# Reshaping a minibinder for a Picosynechococcus protein

The target was the NACHT C-terminal Cysteine and Histidine-containing domain-containing protein from Picosynechococcus sp. PCC 7003.

Target sequence: MQTDTISQTLPARRRTAKRISERSLQPKSSREQALASQSLLKKLNKETNLDQRTRLVARLSAYVPDHPEIIPNLLTALRQARRKSTLKLAVDTLGQLIDLEQLPLVLPQVKHIYQTVTPNSPNRRYCYKLLWDWSKTLPYEAFQQAWSSC

Starting minibinder: QEEEEEEEEDEILGDSEEDIEEFIDEFAEEMADYIIENNISPEEFEKDMEPIYSMMDSLKDRFKDRLYKKLYKRLQ

Predicted starting complex, target first:
């Protein structure tokens, strides 16, 4: 007698349903995805500018969302970026990219950034925006549990 | 080679009081938009805000004041 997870009748994501549908990306062919991601990775390998690296990994996330370079570079931008566009892009991309499975791995790193940047810095303020994005898109109880445990 | 157009004002953010006030106003506006668009109740909203309020420390009262002013303005 296993409790089935599909017996929960309450919708978990009522807050953002319209926005999620507006953000859906059409799948591209396997060949197109491979070529685009290879081009982005070649550029990323050579790029040293934080703002440009952030743009590159944000674009990469549309093709290879689980690529291991994406989250660390977005967190570096959250910690160190000075430009509004870069901070906004990092926050928006992280807010969109991280699901319930990844949240316990990423949220402690955001908390660490919040604790270590200067109190009046824009980097700290944009941590608030990221938490807000996740609170809008993820089940509240799972978000609260992840927050309490770090 | 594609040349991307950057936003006309790609602002460098600072830590002055003016920068903080601008952020509070922008964030409160964004949040008020979301609350009204989705008909979020005050009880649900305060519950959702707990983690964010706990991070805000000394900015919490300023932010809440700004947010509620924006909500009142939009409701009447």
């Amino acid at each position: 007698m296993q409790t089935d997870t599909i017996s929960q009748t309450l919708p978990a994501r009522r807050r953002t349903a319209k926005r999620i549908s507006e953000r859906s990306l059409q799948p591209k062919s396997s060949r197109e995805q491979a070529l685009a991601s290879q081009s982005l990775l070649k550029k990323l390998n050579k790029e040293t500018n934080l703002d440009q690296r952030t743009r590159l990994v944000a674009r990469l996330s549309a093709y290879v969302p689980d690529h291991p370079e994406i989250i660390p570079n977005l967190l570096t931008a959250l910690r160190q970026a000075r430009r509004k566009s870069t901070l906004k892009l990092a926050v928006d991309t992280l807010g969109q990219l991280i699901d319930l499975e990844q949240l316990p791995l990423v949220l402690p790193q955001v908390k660490h950034i919040y604790q270590t940047v200067t109190p009046n810095s824009p980097n700290r303020r944009y941590c608030y925006k990221l938490l807000w994005d996740w609170s809008k898109t993820l089940p509240y109880e799972a978000f609260q549990q992840a927050w309490s445990s770090c | 080679q594609e040349e991307e157009e950057e936003e006309e004002e790609d602002e460098i953010l600072g830590d002055s009081e003016e920068d903080i006030e601008e952020f509070i106003d922008e964030f409160a506006e964004e949040m008020a938009d979301y609350i009204i668009e989705n008909n979020i109740s005050p009880e649900e909203f305060e519950k959702d805000m707990e983690p964010i309020y706990s991070m805000m420390d000394s900015l919490k009262d300023r932010f809440k004041d700004r947010l509620y002013k924006k909500l009142y303005k939009r409701l009447q």

All structures and changes in binding described here were predicted, not measured.

## The loop and the second helix

The first design combined Asp15Asn and Met56Val, and predicted binding fell below the starting baseline. In the binder's loop, Asp15 had rested against target Asn120, which Asn15 only grazed. In its third helix, Val56 kept methionine's contact with target Tyr128 and added Tyr114. Either replacement could have caused the loss.

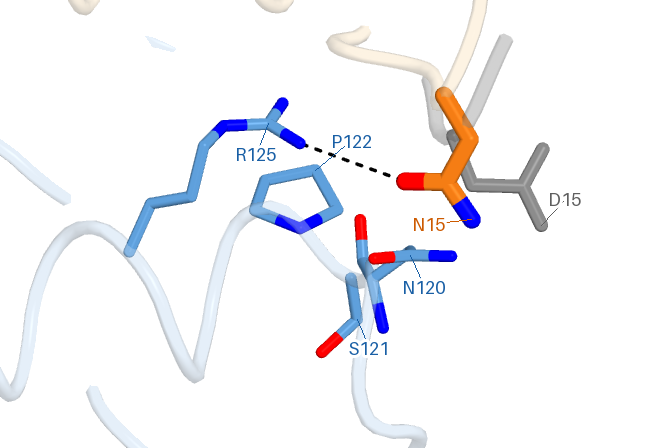
Asp15Asn near target Asn120, Ser121, Pro122 and Arg125, with the old side chain gray, the new one orange and target residues blue. Throughout, dashed lines are the polar contacts of just the one model drawn; a bond that most other predictions lack is treated as absent in the text.

The Phe27Glu design was predicted to bind less tightly than the baseline. From the second helix, phenylalanine had lain against target Tyr128, Lys129 and Trp132. Glutamate formed a salt bridge with Lys129 but left both aromatic residues, suggesting that a charge pair could not make up for the ring's packing.

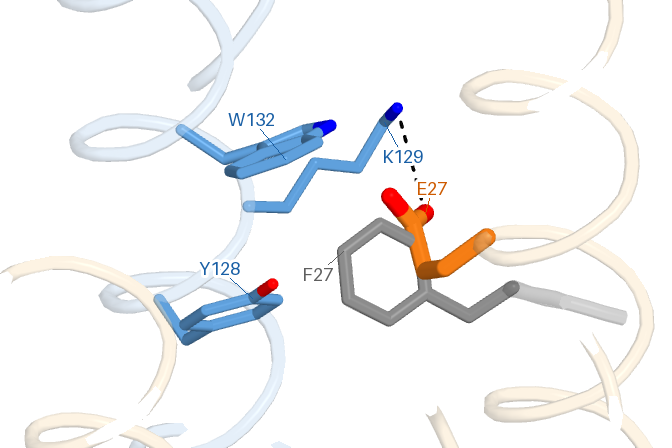
Phe27Glu beside target Tyr128, Lys129 and Trp132.

When Leu13Val and Asp48Gln were applied together, computed binding stayed about flat, and neither was kept. The shorter valine retained the loop's backbone hydrogen bond to target Arg82 but no longer reached Tyr126. Gln48, in the third helix, gained contact with target Trp132 and hydrogen-bonded to the backbone of Ser135. The effects may have cancelled.

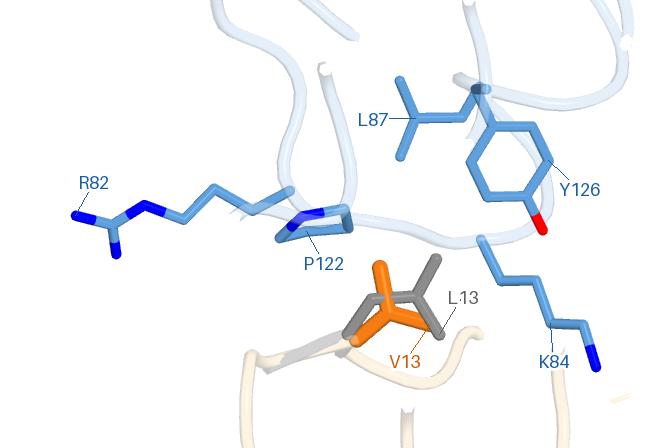
Leu13Val among target Arg82, Lys84, Pro122 and Tyr126.

## Around target Tyr128 and Arg125

Following Met55Ala, predicted binding was enhanced, and this design became the baseline. The third-helix methionine had touched target Tyr114, Tyr128, Leu131 and Trp147. Alanine kept only the tyrosines, and binder Asp57 lost its salt bridge to target Arg124. Those losses do not explain a gain, though alanine's small size and preference for helices may have helped the helix settle.

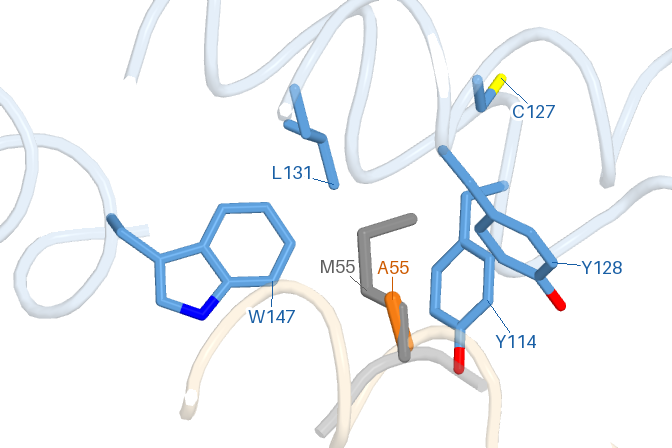
Met55Ala with target Tyr114, Tyr128, Leu131 and Trp147.

For Asp19Ser, the binding prediction was roughly level with the baseline, which stood. In the second helix, serine hydrogen-bonded to target Arg125, which aspartate had only brushed. An extra hydrogen bond can be worth little when water offers the same.

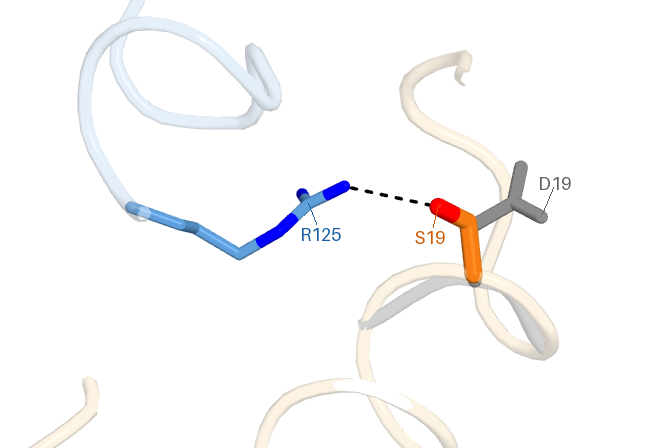
Asp19Ser near target Arg125, with the old binder laid onto the new pose.

The design carrying Glu8Pro and Met56Ile was predicted to bind far less tightly. Loop position 8 had no lasting target contact in either form, and Ile56 still met target Tyr128. However, binder Pro51 traded target Trp147 for Tyr140, and binder Ala55 lost its packing against target Tyr114. Branched isoleucine may have disturbed the helix, or proline may have constrained the loop.

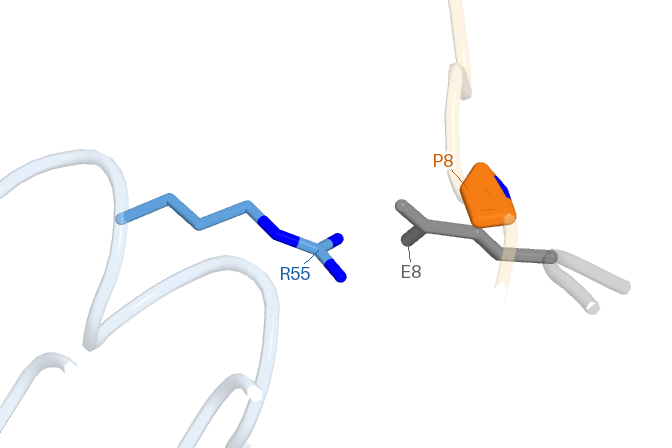
Glu8Pro shown with target Arg55.

## From target Tyr126 to Trp132

With Leu13Ile, Phe23Val and Tyr34Phe applied, computed binding dropped sharply. Leu13 had nestled against target Lys84, Pro122 and Tyr126. In the second helix, Phe23 had met target Arg125, Tyr128 and Lys129, and Tyr34 had met target Trp132 and Lys136. The altered binder could not be placed reliably, so its contacts offered no explanation.

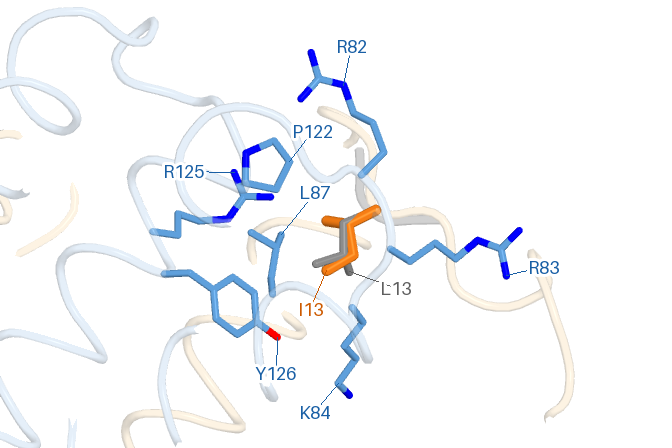
Leu13Ile with target residues including Arg82, Lys84, Pro122 and Tyr126.

After Leu13Val and Ser54Ala, predicted binding was reduced. Valine again fell short of target Tyr126, and binder Ile20 lost target Asn120. Position 54, in the third helix, made no stable contact before or after, so perhaps nothing offset the shorter loop side chain this time.

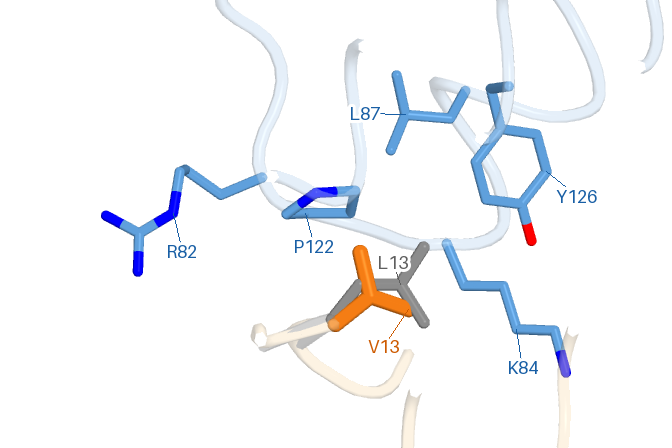
Leu13Val beside target Arg82, Lys84, Leu87, Pro122 and Tyr126.

For Ile52Pro, the result was a loss in modelled binding. Isoleucine had sat against target Leu131 and Trp132, whereas proline met Phe143 in a shifted pose. Binder Tyr34 also lost target Trp132, although binder Phe63 picked it up. Proline lacks the backbone hydrogen that helices rely on and probably distorted the third helix.

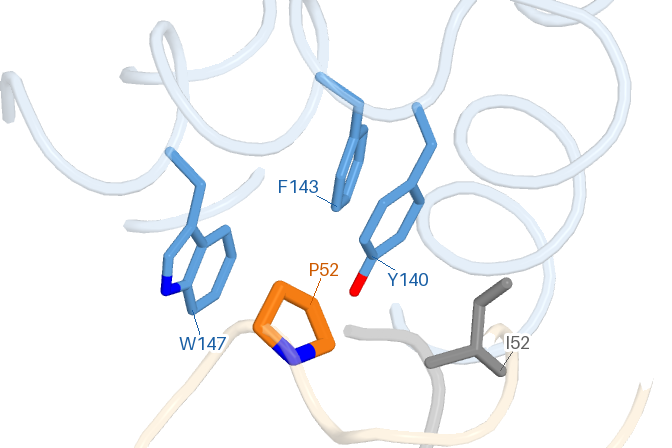
Ile52Pro near target Tyr140, Phe143 and Trp147, with the old binder laid onto the new pose.

## Polar contacts and binder Phe27

The design with Gly14Asp, Glu26Tyr and Asp57Arg was expected to bind less tightly than the baseline. Loop position 14 kept its backbone hydrogen bond to target Arg125. In the second helix, Tyr26 leaned on target Lys129, giving up glutamate's salt bridge to Lys84. Loop position 57, previously free, now skimmed target Arg124. The lost bridge and the neighbouring positive charges were both plausible costs.

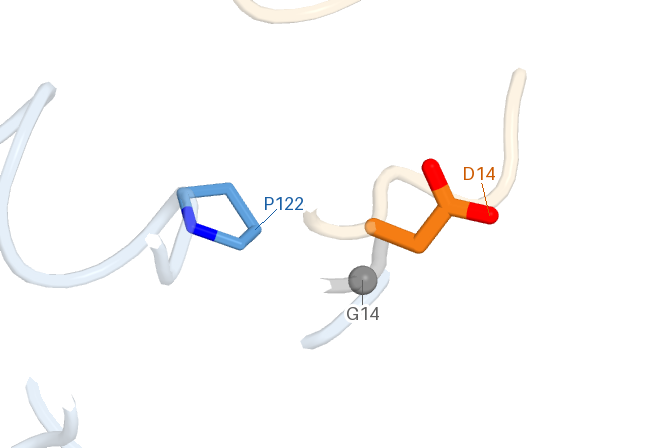
Gly14Asp near target Pro122.

When Asp10Tyr and Phe27His were introduced, predicted binding went down steeply. Tyr10 lost aspartate's hydrogen bond to target Ser85. His27 still touched target Tyr128 and Trp132, even hydrogen-bonding to the tyrosine, but left Lys129. The binder shifted, breaking the backbone bond between its Glu11 and target Lys84. Either replacement might have driven that movement.

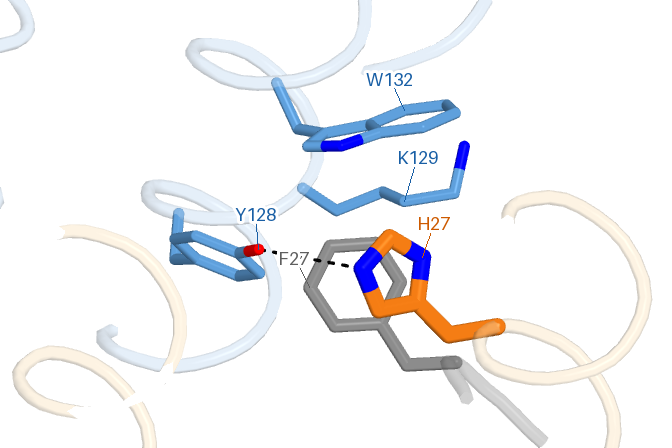
Phe27His with target Tyr128, Lys129 and Trp132.

Following Asp10Asn, computed binding was essentially unaltered, and the baseline stayed. Asparagine also gave up the bond to target Ser85 and merely brushed Arg83, which suggested that this loop hydrogen bond was dispensable.

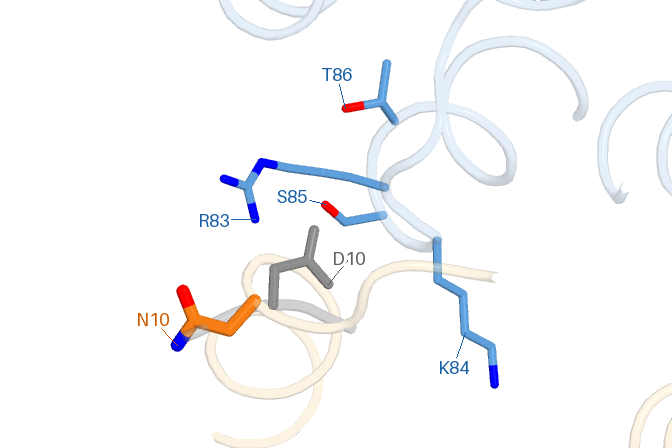
Asp10Asn beside target Arg83, Lys84, Ser85 and Thr86.

For Phe27Leu, predicted binding came out below the baseline. Leucine held on to target Trp132 but not Tyr128 or Lys129, and binder Pro51 lost target Trp147. Being hydrophobic was apparently not enough, since this spot seemed to need the breadth of the phenyl ring.

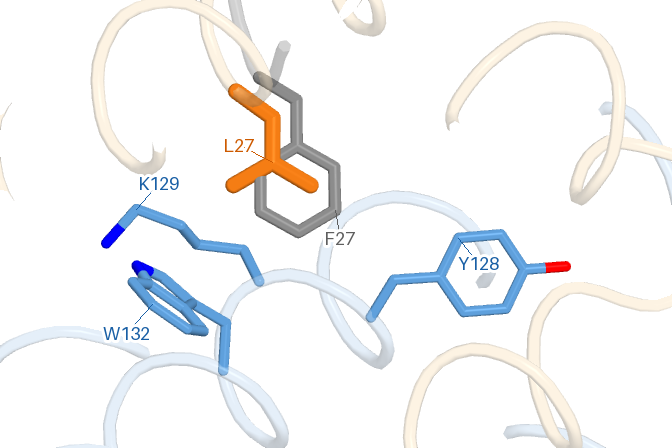
Phe27Leu near target Tyr128, Lys129 and Trp132.

## The target's C-terminal helix and Arg83

The design pairing Glu11Arg with Pro51Ile was predicted to bind more tightly, and both replacements joined the baseline. In the loop, Arg11 kept the backbone hydrogen bond to target Lys84 but lost the packing against it. Ile51 retained proline's contacts with target Phe143, Gln144 and Trp147 and added Tyr140. Fuller coverage of this aromatic patch was a plausible cause, but neither replacement was tried alone.

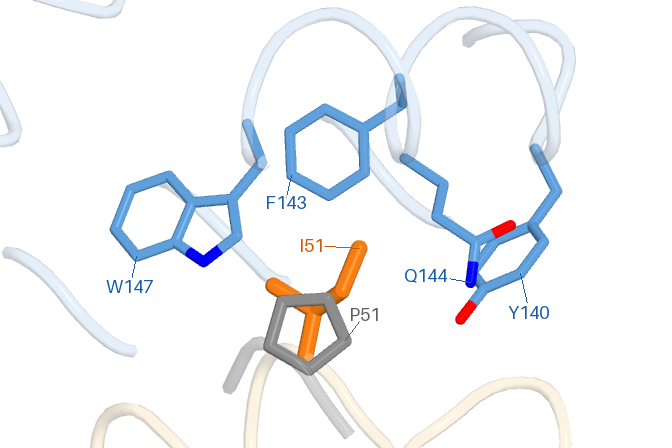
Pro51Ile among target Tyr140, Phe143, Gln144 and Trp147.

With Ile12Glu, Phe45Ile and Asp48Gln applied, modelled binding went up, and all three were carried forward. Ile12 had pressed against target Arg82 and Arg83, while Glu12 only grazed them. Position 45, in the third helix, had no lasting contact either way. Asp48 had lightly touched target Tyr140, and glutamine added faint contact with Trp132 and Ser135. These contacts explained little, though an acidic loop residue may have suited the nearby arginines.

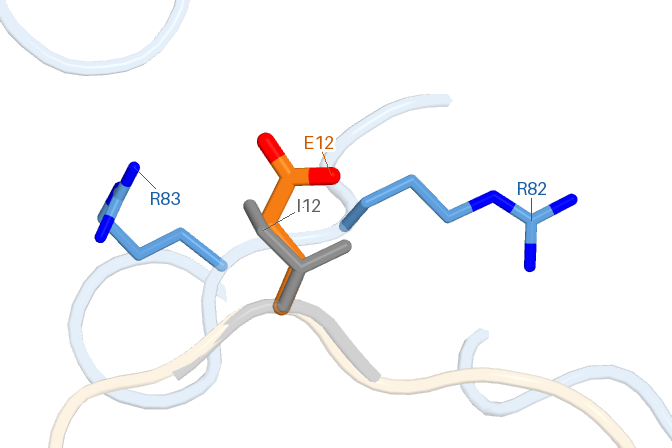
Ile12Glu beside target Arg82 and Arg83.

After Met31Phe, Tyr34Trp and Ile51Met, predicted binding was greatly reduced. The larger second-helix residues kept their partners, target Trp132 for both and Lys136 for position 34. Met51 kept target Phe143 and reached Ser135 but abandoned Tyr140, Gln144 and Trp147. Binder Phe23, Met49 and Ile52 lost target Tyr128, Trp132 and Leu131, respectively. Crowding around Trp132 and poorer coverage of the aromatic patch could both have contributed.

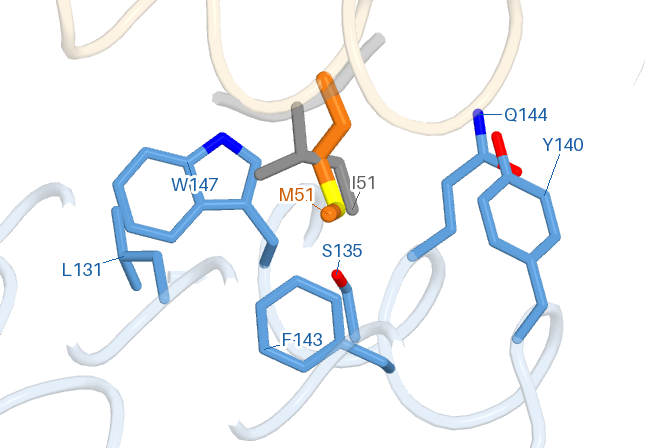
Ile51Met with target residues including Ser135, Tyr140, Phe143 and Trp147.

For Glu12Lys with Met56Arg, the outcome was a large loss in computed binding. Lys12 brought a positive charge up against target Arg83, and Arg56 lost methionine's hold on target Tyr128, as did binder Phe23. Repulsion and weaker hydrophobic packing were likely costs, though their shares could not be separated.

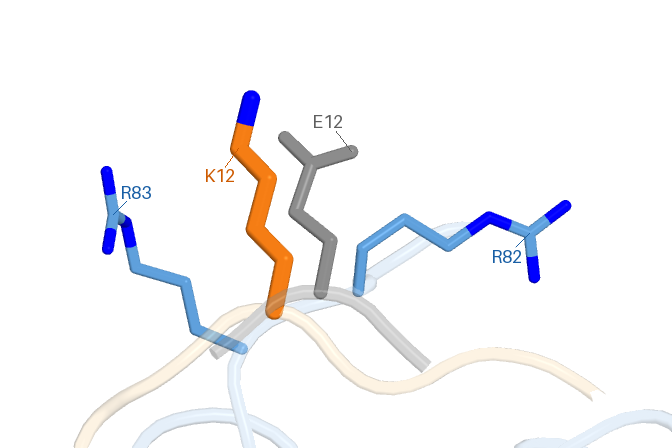
Glu12Lys beside target Arg82 and Arg83.

## The interface as a whole

The best design carried Glu11Arg, Ile12Glu, Phe45Ile, Asp48Gln, Pro51Ile and Met55Ala, and was predicted to bind far better than the start.

Final sequence: QEEEEEEEEDRELGDSEEDIEEFIDEFAEEMADYIIENNISPEEIEKQMEIIYSAMDSLKDRFKDRLYKKLYKRLQ

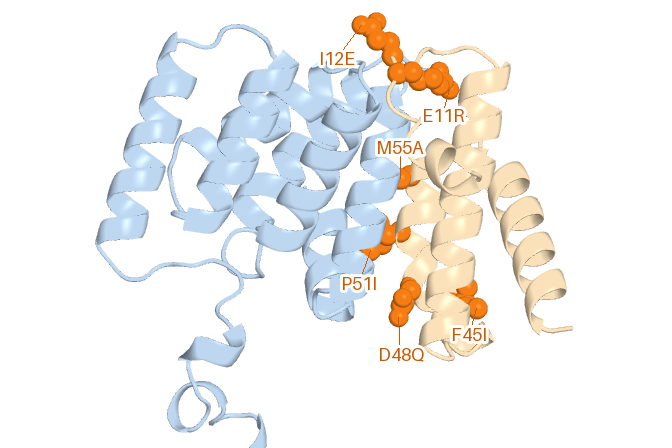
The final complex, with the target pale blue, the binder pale orange and side chains that differ from the start as orange spheres.

The predictions favored a hydrophobic binder face over target Tyr128, Leu131 and Trp132. Single replacements gave the clearest support to phenylalanine at binder position 27, isoleucine over proline at 52 and a small alanine at 55. Combined replacements pointed less firmly to isoleucine at 51 against the target's C-terminal aromatics, flexible methionines at 31 and 56, and the rings of Phe23 and Tyr34.

Along the target's basic stretch, the favored binder kept backbone hydrogen bonds from positions 11 and 13, a leucine at 13 long enough to reach target Tyr126, and glutamates at 12 and 26. The predictions argued against removing the ring at 27 or putting proline at 52 and, more tentatively, against extra bulk at 31 and 34 or positive charge at 12 and 56.